# Antibody recognition of a Streptomyces VOC family protein

The target was a Streptomyces protein of the vicinal oxygen chelate (VOC) family, or possibly one domain of it.

Target sequence: MTLLKTYARLWADDLDQALPLLEELTGEQPHLRMAFQEIALAAVGDFLVIAGPAEERARYSHASATVVVDDLEALHATLKSAGATITTPATGGPTGRFLYARHPGGAEIEYVEWTPDLVRRIIGP

The binder was an antibody Fv, with its heavy chain (HC) and light chain (LC) each numbered sequentially as shown.

Starting design: VH: QITLKESGPTLVKPTQTLTLTCTFSGFSLSNKDVRGSWIRQPPGKALEWLASITSVDRKLNNPSLKSRLTVTKDTSKNQVVLTMTNMDPVDTATYYCARLKFRLGHPWVIDVWGQGTLVTVSS VL: DIQMTQSPSSLSTSVGDRVTITCRASQGIMNFLAWYQQKPGKAPKLLIYAADNLESGVASRFSGSGSGTDFTFTISSLQPEDVATYFCQQNVTGTYTFGQGTKLEIK

Here is the predicted structure of the unmutated complex.
Amino acid sequence: MTLLKTYARLWADDLDQALPLLEELTGEQPHLRMAFQEIALAAVGDFLVIAGPAEERARYSHASATVVVDDLEALHATLKSAGATITTPATGGPTGRFLYARHPGGAEIEYVEWTPDLVRRIIGP
Amino acid sequence: QITLKESGPTLVKPTQTLTLTCTFSGFSLSNKDVRGSWIRQPPGKALEWLASITSVDRKLNNPSLKSRLTVTKDTSKNQVVLTMTNMDPVDTATYYCARLKFRLGHPWVIDVWGQGTLVTVSS
Amino acid sequence: DIQMTQSPSSLSTSVGDRVTITCRASQGIMNFLAWYQQKPGKAPKLLIYAADNLESGVASRFSGSGSGTDFTFTISSLQPEDVATYFCQQNVTGTYTFGQGTKLEIK
């Protein structure tokens, strides 16, 4: 089981207002950009920006990071043995299967196993 | 346990305004993770979403019905009200109220439906 | 506007048979697809959300698959109580559109 990518989450009203500074700081363009319902997302460097109406983006503010893994089942087992609490059980999402877990120290993180196509496109072989 | 009940007229004349009320039981419309919604089904045709209302009273309307729709919420009565102006015989349908539920993997899925009420528009 | 095309429109088969219903979106909807069962005179019931997640309390013979534009709903072994109309629904952009439904009957 390997952690493939870690994103620090940021929240904004609008992607177009948040992205210019991140693009300058990282020297990169967004490598993932999507929208669903009232939420727009962009990943640039090691940042994941979550944008939308304040009350809607607040639904994602309980977790500080998103971590991409290659094996969500193995990760789940490791978290359980380490005493983490699963706060959202594994389920299907738009980029792959994900769960949320609260670590023993209190931090809450989204763990996601991206689809093979996303892994290939963003991480590489 | 959770119930949604539509009420209002079953017959309206062309050009009249339709008002339907949905009463929700078993949960509160003040819950930030739910929304009220209206969907209709004309006889023999596909379901058509009409409108939804958020916990902060923001309104979401089907663009194809434009300004004919108003949705309001009375949290103290746990009710959502649909108003649809200028009714026409083509608006004859079963009207359903529904609950939308926030889920992290599938936001605002319709998870509970009312039984529906048939509204006939004819002279 | 995202159109949902469902196939077949009706199906008659035997108890114990495998049933497959398809739903195609006119443009990509990711996995924001749900499947509903509606028995005559009753409210629709959510069976599957996010394309492949079984709703709590729904029998394990029901399943869904697909992403993007092509989706499949399966009943692994048809039971008498499964006589109903089944329909798909997308909500990727905050509007909702529905398949026209599949009427399922037992021979």
């Amino acid at each position: 089981m390997t952690l493939l990518k870690t994103y620090a989450r940021l929240w904004a009203d609008d992607l177009d207002q948040a992205l210019p500074l991140l693009e300058e700081l990282t020297g990169e363009q967004p490598h993932l950009r999507m929208a669903f319902q009232e939420i727009a997302l962009a990943a640039v460097g090691d940042f994941l920006v979550i944008a939308g109406p304040a009350e809607e983006r607040a639904r994602y503010s309980h977790a500080s990071a998103t971590v991409v893994v290659d094996d969500l089942e193995a990760l789940h087992a490791t978290l359980k043995s380490a005493g983490a609490t699963i706060t959202t059980p594994a389920t299907g999402g738009p980029t792959g299967r994900f769960l949320y877990a609260r670590h023993p120290g209190g931090a809450e993180i989204e763990y996601v196993e991206w689809t093979p196509d996303l892994v290939r496109r963003i991480i590489g072989p | 346990q959770i119930t949604l009940k539509e009420s209002g007229p079953t017959l309206v004349k062309p050009t009249q305004t339709l008002t339907l009320t949905c009463t929700f039981s078993g949960f509160s419309l003040s819950n930030k993770d739910v929304r009220g919604s209206w969907i209709r089904q004309p006889p023999g045709k596909a379901l058509e979403w009409l409108a939804s209302i958020t916990s902060v009273d923001r309104k979401l309307n089907n663009p194809s019905l434009k300004s004919r729709l108003t949705v309001t919420k009375d949290t103290s009565k746990n009710q959502v009200v649909l108003t649809m102006t200028n009714m026409d015989p083509v608006d004859t349908a079963t009207y359903y109220c529904a609950r939308l539920k926030f889920r992290l993997g599938h936001p605002w899925v319709i998870d509970v439906w009312g039984q529906g009420t048939l509204v006939t528009v004819s002279s | 506007d995202i159109q949902m095309t469902q196939s077949p429109s009706s199906l008659s088969t035997s108890v114990g048979d495998r049933v497959t219903i398809t739903c195609r979106a006119s443009q990509g909807i990711m996995n924001f697809l749900a499947w509903y069962q509606q028995k005559p005179g009753k409210a629709p019931k959510l069976l599957i959300y996010a394309a492949d997640n079984l709703e709590s309390g729904v029998a394990s013979r029901f399943s869904g698959s697909g992403s993007g534009t092509d989706f499949t709903f399966t009943i692994s072994s048809l039971q008498p109580e499964d006589v109903a109309t089944y329909f798909c629904q997308q909500n990727v952009t905050g509007t909702y559109t529905f398949g026209q439904g599949t009427k399922l009957e037992i021979k």

The target's site had a largely charged side, where helical E55, E56, R59 and Y60 adjoined the loop residues Q37 and E38. Its less polar side included M34, A35, F36, F98 and the stretch from T91 to P94. All structures and binding effects described here were computed, not observed.

## 1. LC Y49L

For LC Y49L, predicted binding was essentially unaffected. The framework tyrosine had only grazed target T91, and leucine made no lasting contact, so little seemed to depend on the ring. The starting sequence remained the working design.

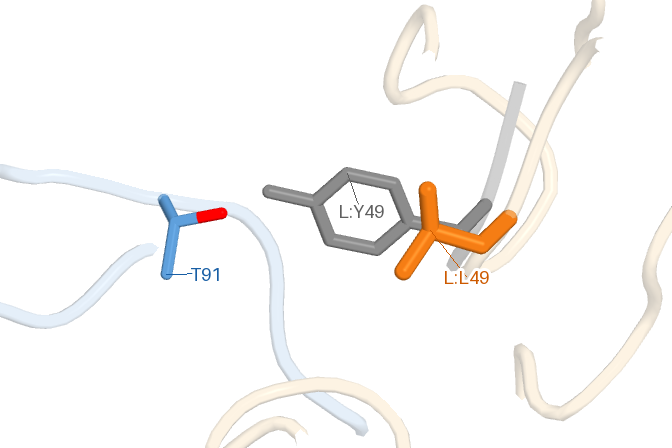
LC Y49L is shown near target T91, with the old side chain gray, the new one orange and the target blue. Each close-up shows one of several predicted models, with close polar atoms joined by dashes; the discussion ignores those that don't recur across predictions.

## 2. HC W108L and LC N53Y

The computed call on HC W108L with LC N53Y was far worse. In CDR-H3, tryptophan had rested against target Q37, E56 and R59, whereas leucine offered only a backbone hydrogen bond to Q37. In CDR-L2, tyrosine traded a hydrogen bond with target T91 for one to the G92 backbone and lay against both residues. HC R35 also came close to the like charge of target R59. Losing the broad indole ring was a plausible cause, though neither mutation was tested alone. Both were discarded.

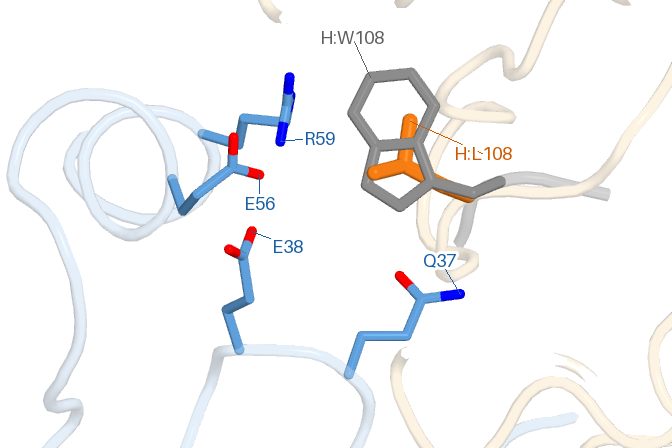
HC W108L is shown with target Q37, E38, E56 and R59.

## 3. HC K32P and LC L33V

For the HC K32P and LC L33V variant, modelled binding persisted about unchanged. HC K32, in CDR-H1, had a backbone hydrogen bond to target R59, which survived with proline. LC position 33 made no steady contact with either side chain. Neither mutation was kept.

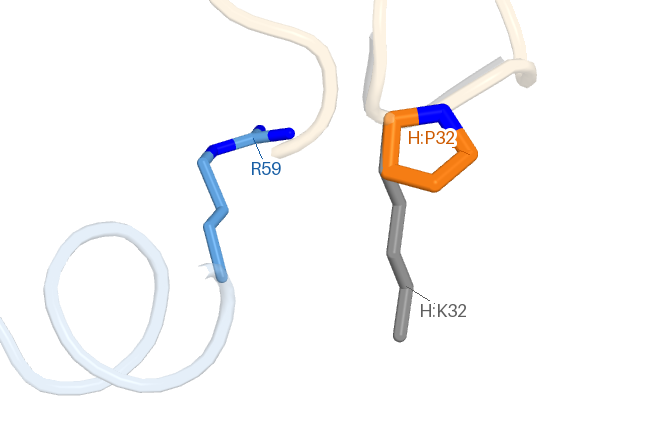
HC K32P is shown beside target R59.

## 4. HC F102W

HC F102W was expected to leave binding much as it was. Either aromatic ring at this CDR-H3 position lay against target R59, as suits arginine's flat, cationic end. HC W108 lost its packing against target Q37, and with no net benefit the mutation was set aside.

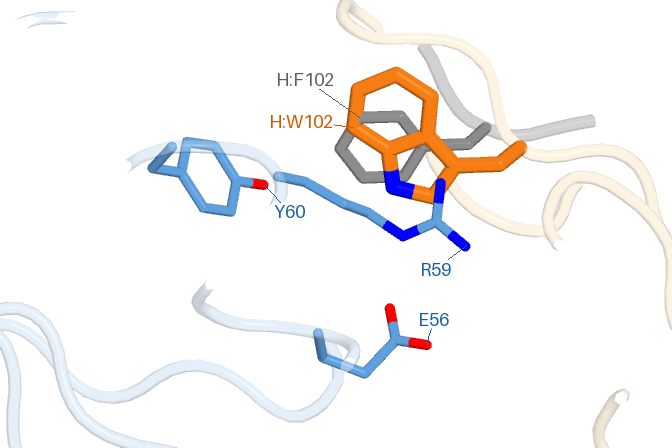
HC F102W is shown with target E56, R59 and Y60.

## 5. LC F32L

With LC F32L, predicted binding was little affected. The CDR-L1 phenylalanine had nestled against target F36 and P94, while leucine merely brushed F36. A smaller hydrophobic residue appeared tolerable, but the working design kept phenylalanine.

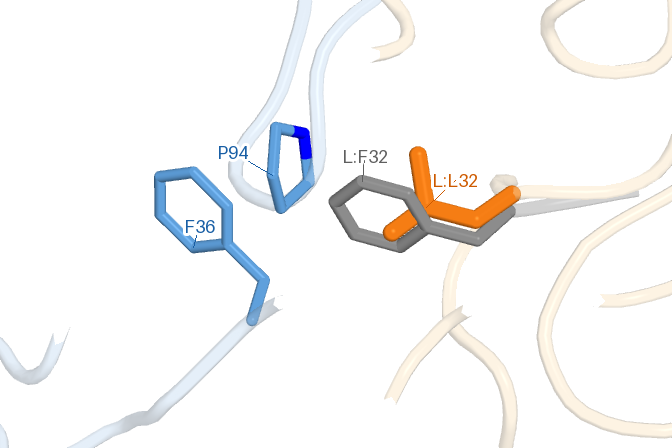
LC F32L is shown with target F36 and P94.

## 6. HC R35L and LC F32L

For HC R35L with LC F32L, the computed verdict was far worse. HC R35, in CDR-H1, had formed salt bridges with target E38 and E56, and leucine engaged neither. LC L32 still met target F36. Because LC F32L alone had been about neutral, the lost charge pairing was the likely cause. The pair was rejected.

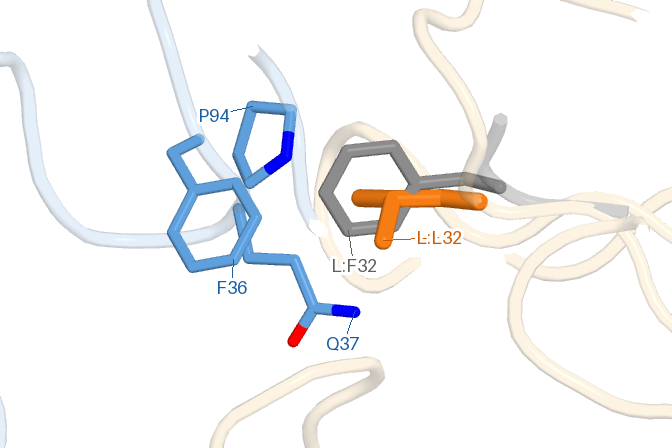
LC F32L is shown with target F36, Q37 and P94.

## 7. HC W108D and LC T93Y

For the HC W108D and LC T93Y variant, modelled binding deteriorated sharply, and both mutations were dropped. The antibody could not be placed reliably on the target, so its new contacts were unknown. Aspartate would have removed the indole and put negative charge near target E38 and E56. A contribution from LC Y93 in CDR-L3, where threonine had only skimmed target Q37, could not be excluded.

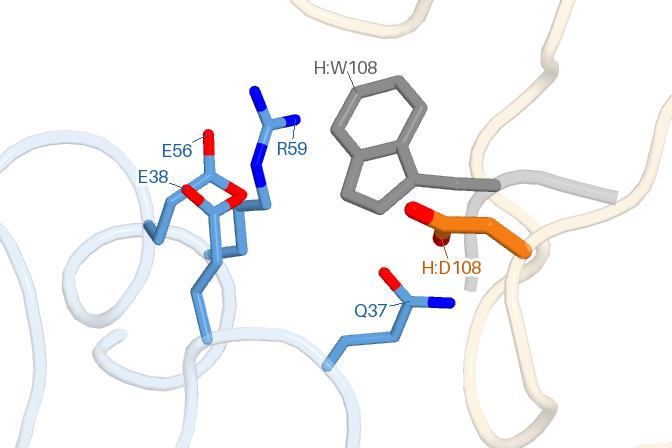
HC W108D is laid onto the earlier design's pose, with target Q37, E38, E56 and R59.

## 8. HC H106Y and LC N53I

HC H106Y with LC N53I was expected to improve binding, and the variant became the working design. The contacts did not explain the gain. HC position 106, in CDR-H3, had no steady hold on the target before or after, while LC position 53 exchanged its hydrogen bond to target T91 for faint contact with T91 and G92.

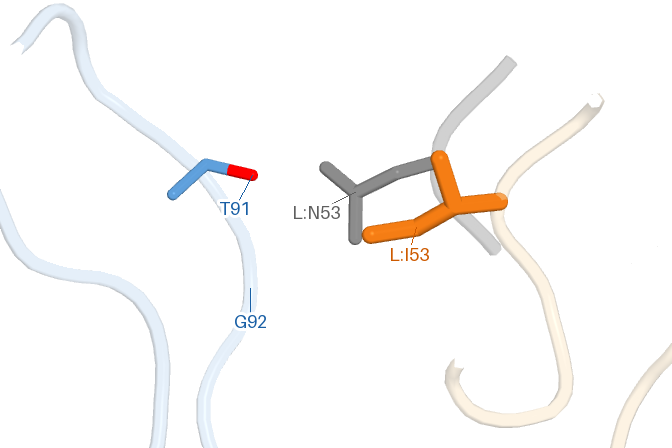
LC N53I is shown with target T91 and G92.

## 9. HC F102M and LC F32E

With HC F102M and LC F32E, predicted binding suffered greatly. Methionine still lay along target R59, but glutamate reached only target F36 and lost P94. HC L104 also parted from target Y100. Since leucine had been tolerated at LC position 32, placing a charge against nonpolar surface seemed a likelier cost than losing that ring, although HC F102M could also have contributed. Neither was retained.

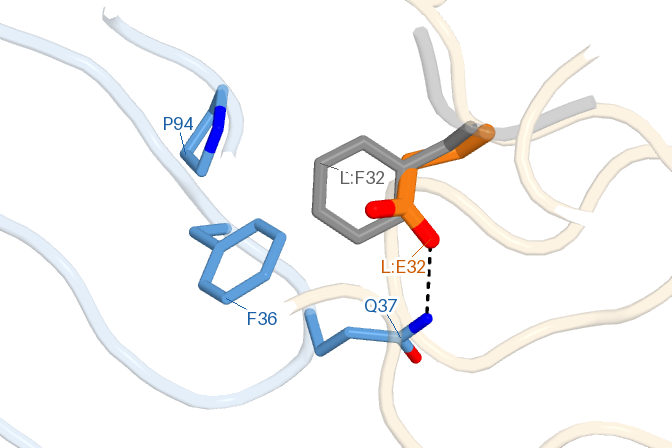
LC F32E is shown with target F36, Q37 and P94.

## 10. HC D33H and LC T93F

The computed call on HC D33H with LC T93F was no real difference. Histidine gave up a CDR-H1 salt bridge to target R59, while phenylalanine settled against target A35. Elsewhere, HC R58 gained a salt bridge to target E56, and HC W108 lost its packing against target Q37. Gains and losses may have cancelled, and the working design stood.

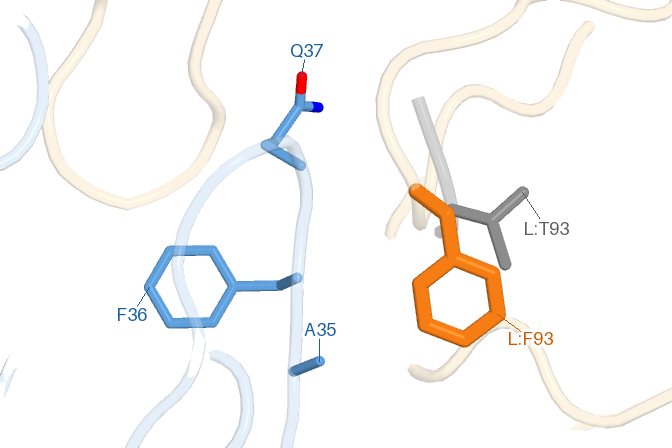
LC T93F is shown with target A35, F36 and Q37.

## 11. HC L60S and LC T93N

For the HC L60S and LC T93N variant, modelled binding stayed about level. Serine lost the CDR-H2 leucine's contact with target E38, perhaps offset by a new salt bridge from HC R58 to target E56. Asparagine, like threonine, scarcely reached target Q37. Neither mutation was carried forward.

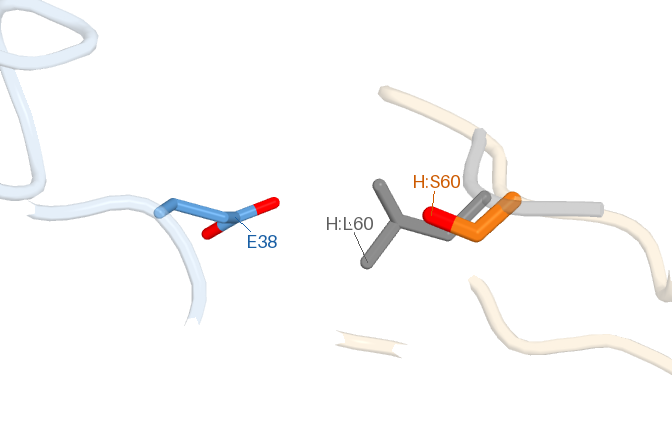
HC L60S is shown beside target E38.

## 12. HC T54S and HC L104P

HC T54S with HC L104P was expected to leave binding roughly as it was. The CDR-H2 serine gained a hydrogen bond to target E55. In CDR-H3, leucine had covered target Y60, F98 and Y100, whereas proline met T88 and F98. HC L60 lost contact with target E38, and LC N31 lost its hydrogen bond to the backbone of target G93. The exchange appeared even and was not adopted.

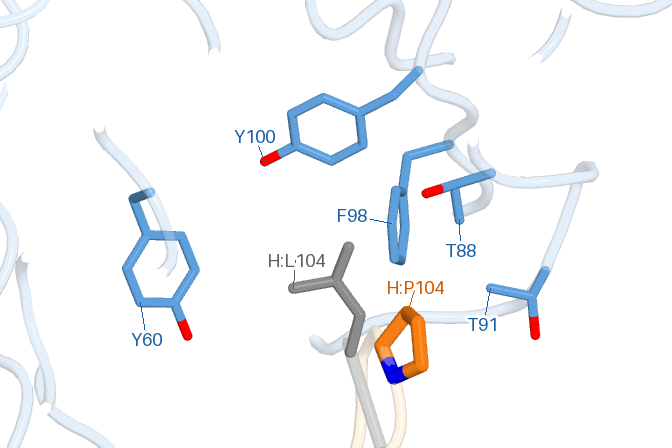
HC L104P is shown with target Y60, T88, T91, F98 and Y100.

## 13. HC P107R

With HC P107R, predicted binding improved, and the mutation entered the working design. Proline had pressed against target F36 and Q37, with a backbone hydrogen bond to Q37, yet arginine only grazed Q37 and G92. Its CDR-H3 neighbours changed partners: HC Y106 now lay against target F36 and Y60, while HC L104 left target Y60, F98 and Y100 for P89. Removing proline's backbone restraint plausibly let the loop bring the tyrosine into use.

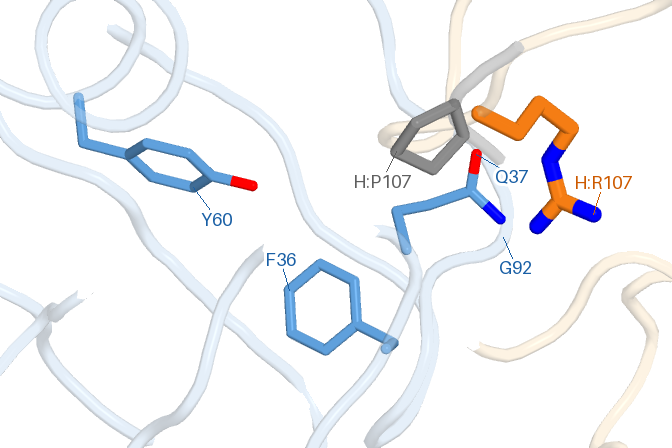
HC P107R is shown with target F36, Q37, Y60 and G92.

## 14. LC I53N

For the reversion LC I53N, the computed verdict was little difference. Neither residue held steady contact with the target in this background, and isoleucine stayed. The result hinted that HC H106Y had supplied the gain in design 8, although the interface had since shifted.

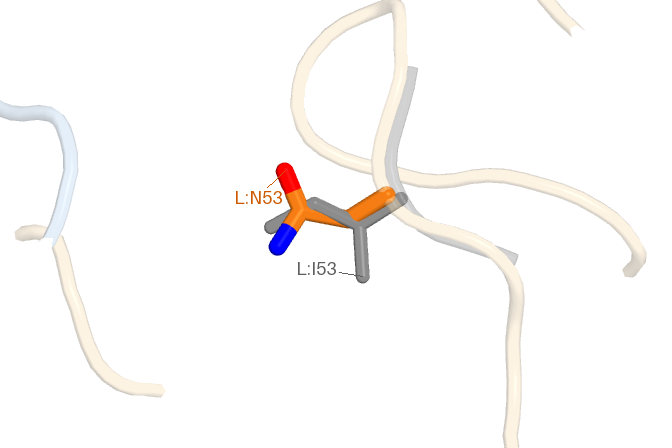
LC I53N is shown with no target residue close enough to draw.

## 15. HC V34I

For the HC V34I variant, modelled binding remained about the same. The mutation added one methylene group at a CDR-H1 position that had no lasting target contact in either form. The working design was unchanged.

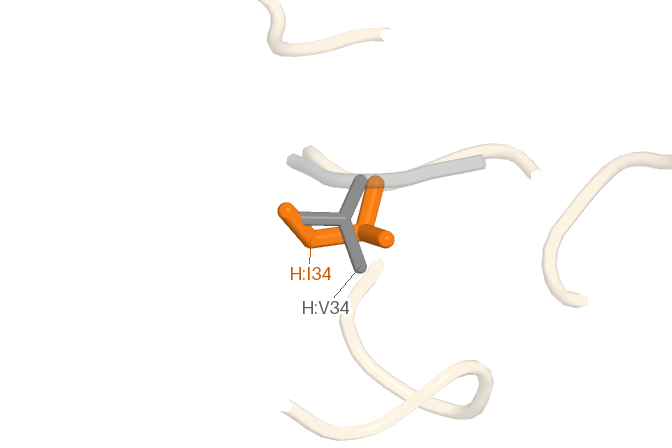
HC V34I is shown with no target residue within drawing range.

## 16. HC V34I and HC R107L

HC V34I with HC R107L was expected to improve binding, and both were kept. Isoleucine again made no steady contact, and its neutrality alone pointed to HC R107L. Leucine only brushed target Q37, where arginine had brushed Q37 and G92, so the effect was probably indirect. HC L104 lost target P89, and HC Y106 moved from target F36 and Y60 onto G92 and G93, hydrogen bonding to the G92 backbone. Glycines leave the main chain exposed, which can suit tyrosine's flat ring and capacity for hydrogen bonding.

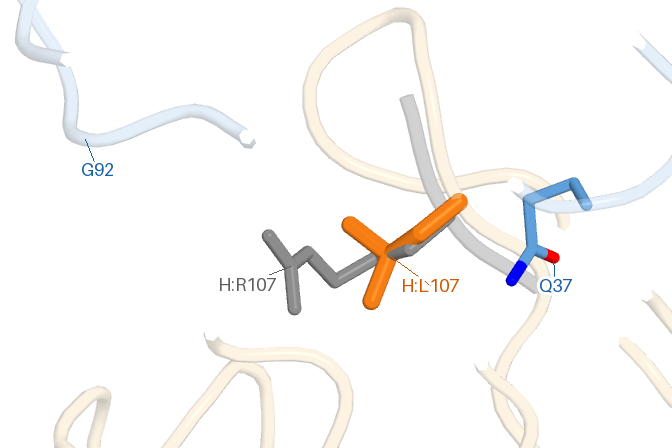
HC R107L is shown with target Q37 and G92.

## What the predictions favored

Design 16 ranked best overall, with predicted binding far better than the start and a confidently modelled interface. It carried HC V34I, HC H106Y, HC P107L and LC N53I.

Final design: VH: QITLKESGPTLVKPTQTLTLTCTFSGFSLSNKDIRGSWIRQPPGKALEWLASITSVDRKLNNPSLKSRLTVTKDTSKNQVVLTMTNMDPVDTATYYCARLKFRLGYLWVIDVWGQGTLVTVSS VL: DIQMTQSPSSLSTSVGDRVTITCRASQGIMNFLAWYQQKPGKAPKLLIYAADILESGVASRFSGSGSGTDFTFTISSLQPEDVATYFCQQNVTGTYTFGQGTKLEIK

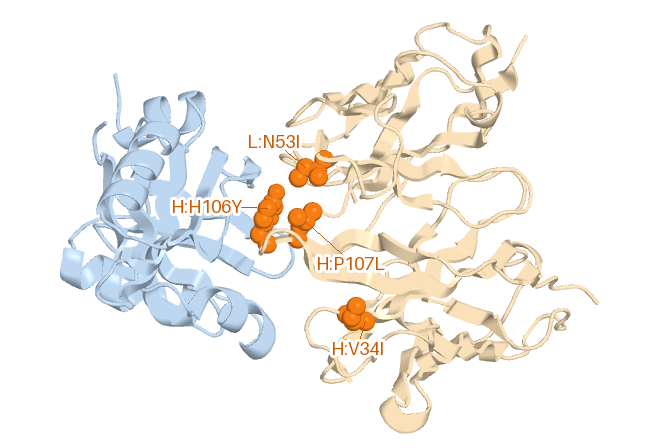
The final complex is shown with the target pale blue, the binder pale orange and the side chains that differ from the start as orange spheres.

On the charged side, the predictions favored arginine at HC 35, pairing with target E38 and E56, and tryptophan at HC 108, which lay against target R59 and hydrogen bonded to E56. Either phenylalanine or tryptophan served at HC 102. HC R58 bridged target E38 and E55 but was never varied.

On the less polar side, they favored a hydrophobic residue at LC 32 beside target F36, and tyrosine at HC 106 across target G92, G93, P94 and F98. At HC 107, leucine ranked above arginine and arginine above proline, apparently through the placement of that tyrosine. LC N91 and LC V92 held target Q37 through backbone hydrogen bonds.

The clearest change to avoid was removing the charge at HC 35. Smaller residues at HC 108, and glutamate at LC 32 together with methionine at HC 102, also accompanied large predicted losses, although all of that evidence came from paired mutations.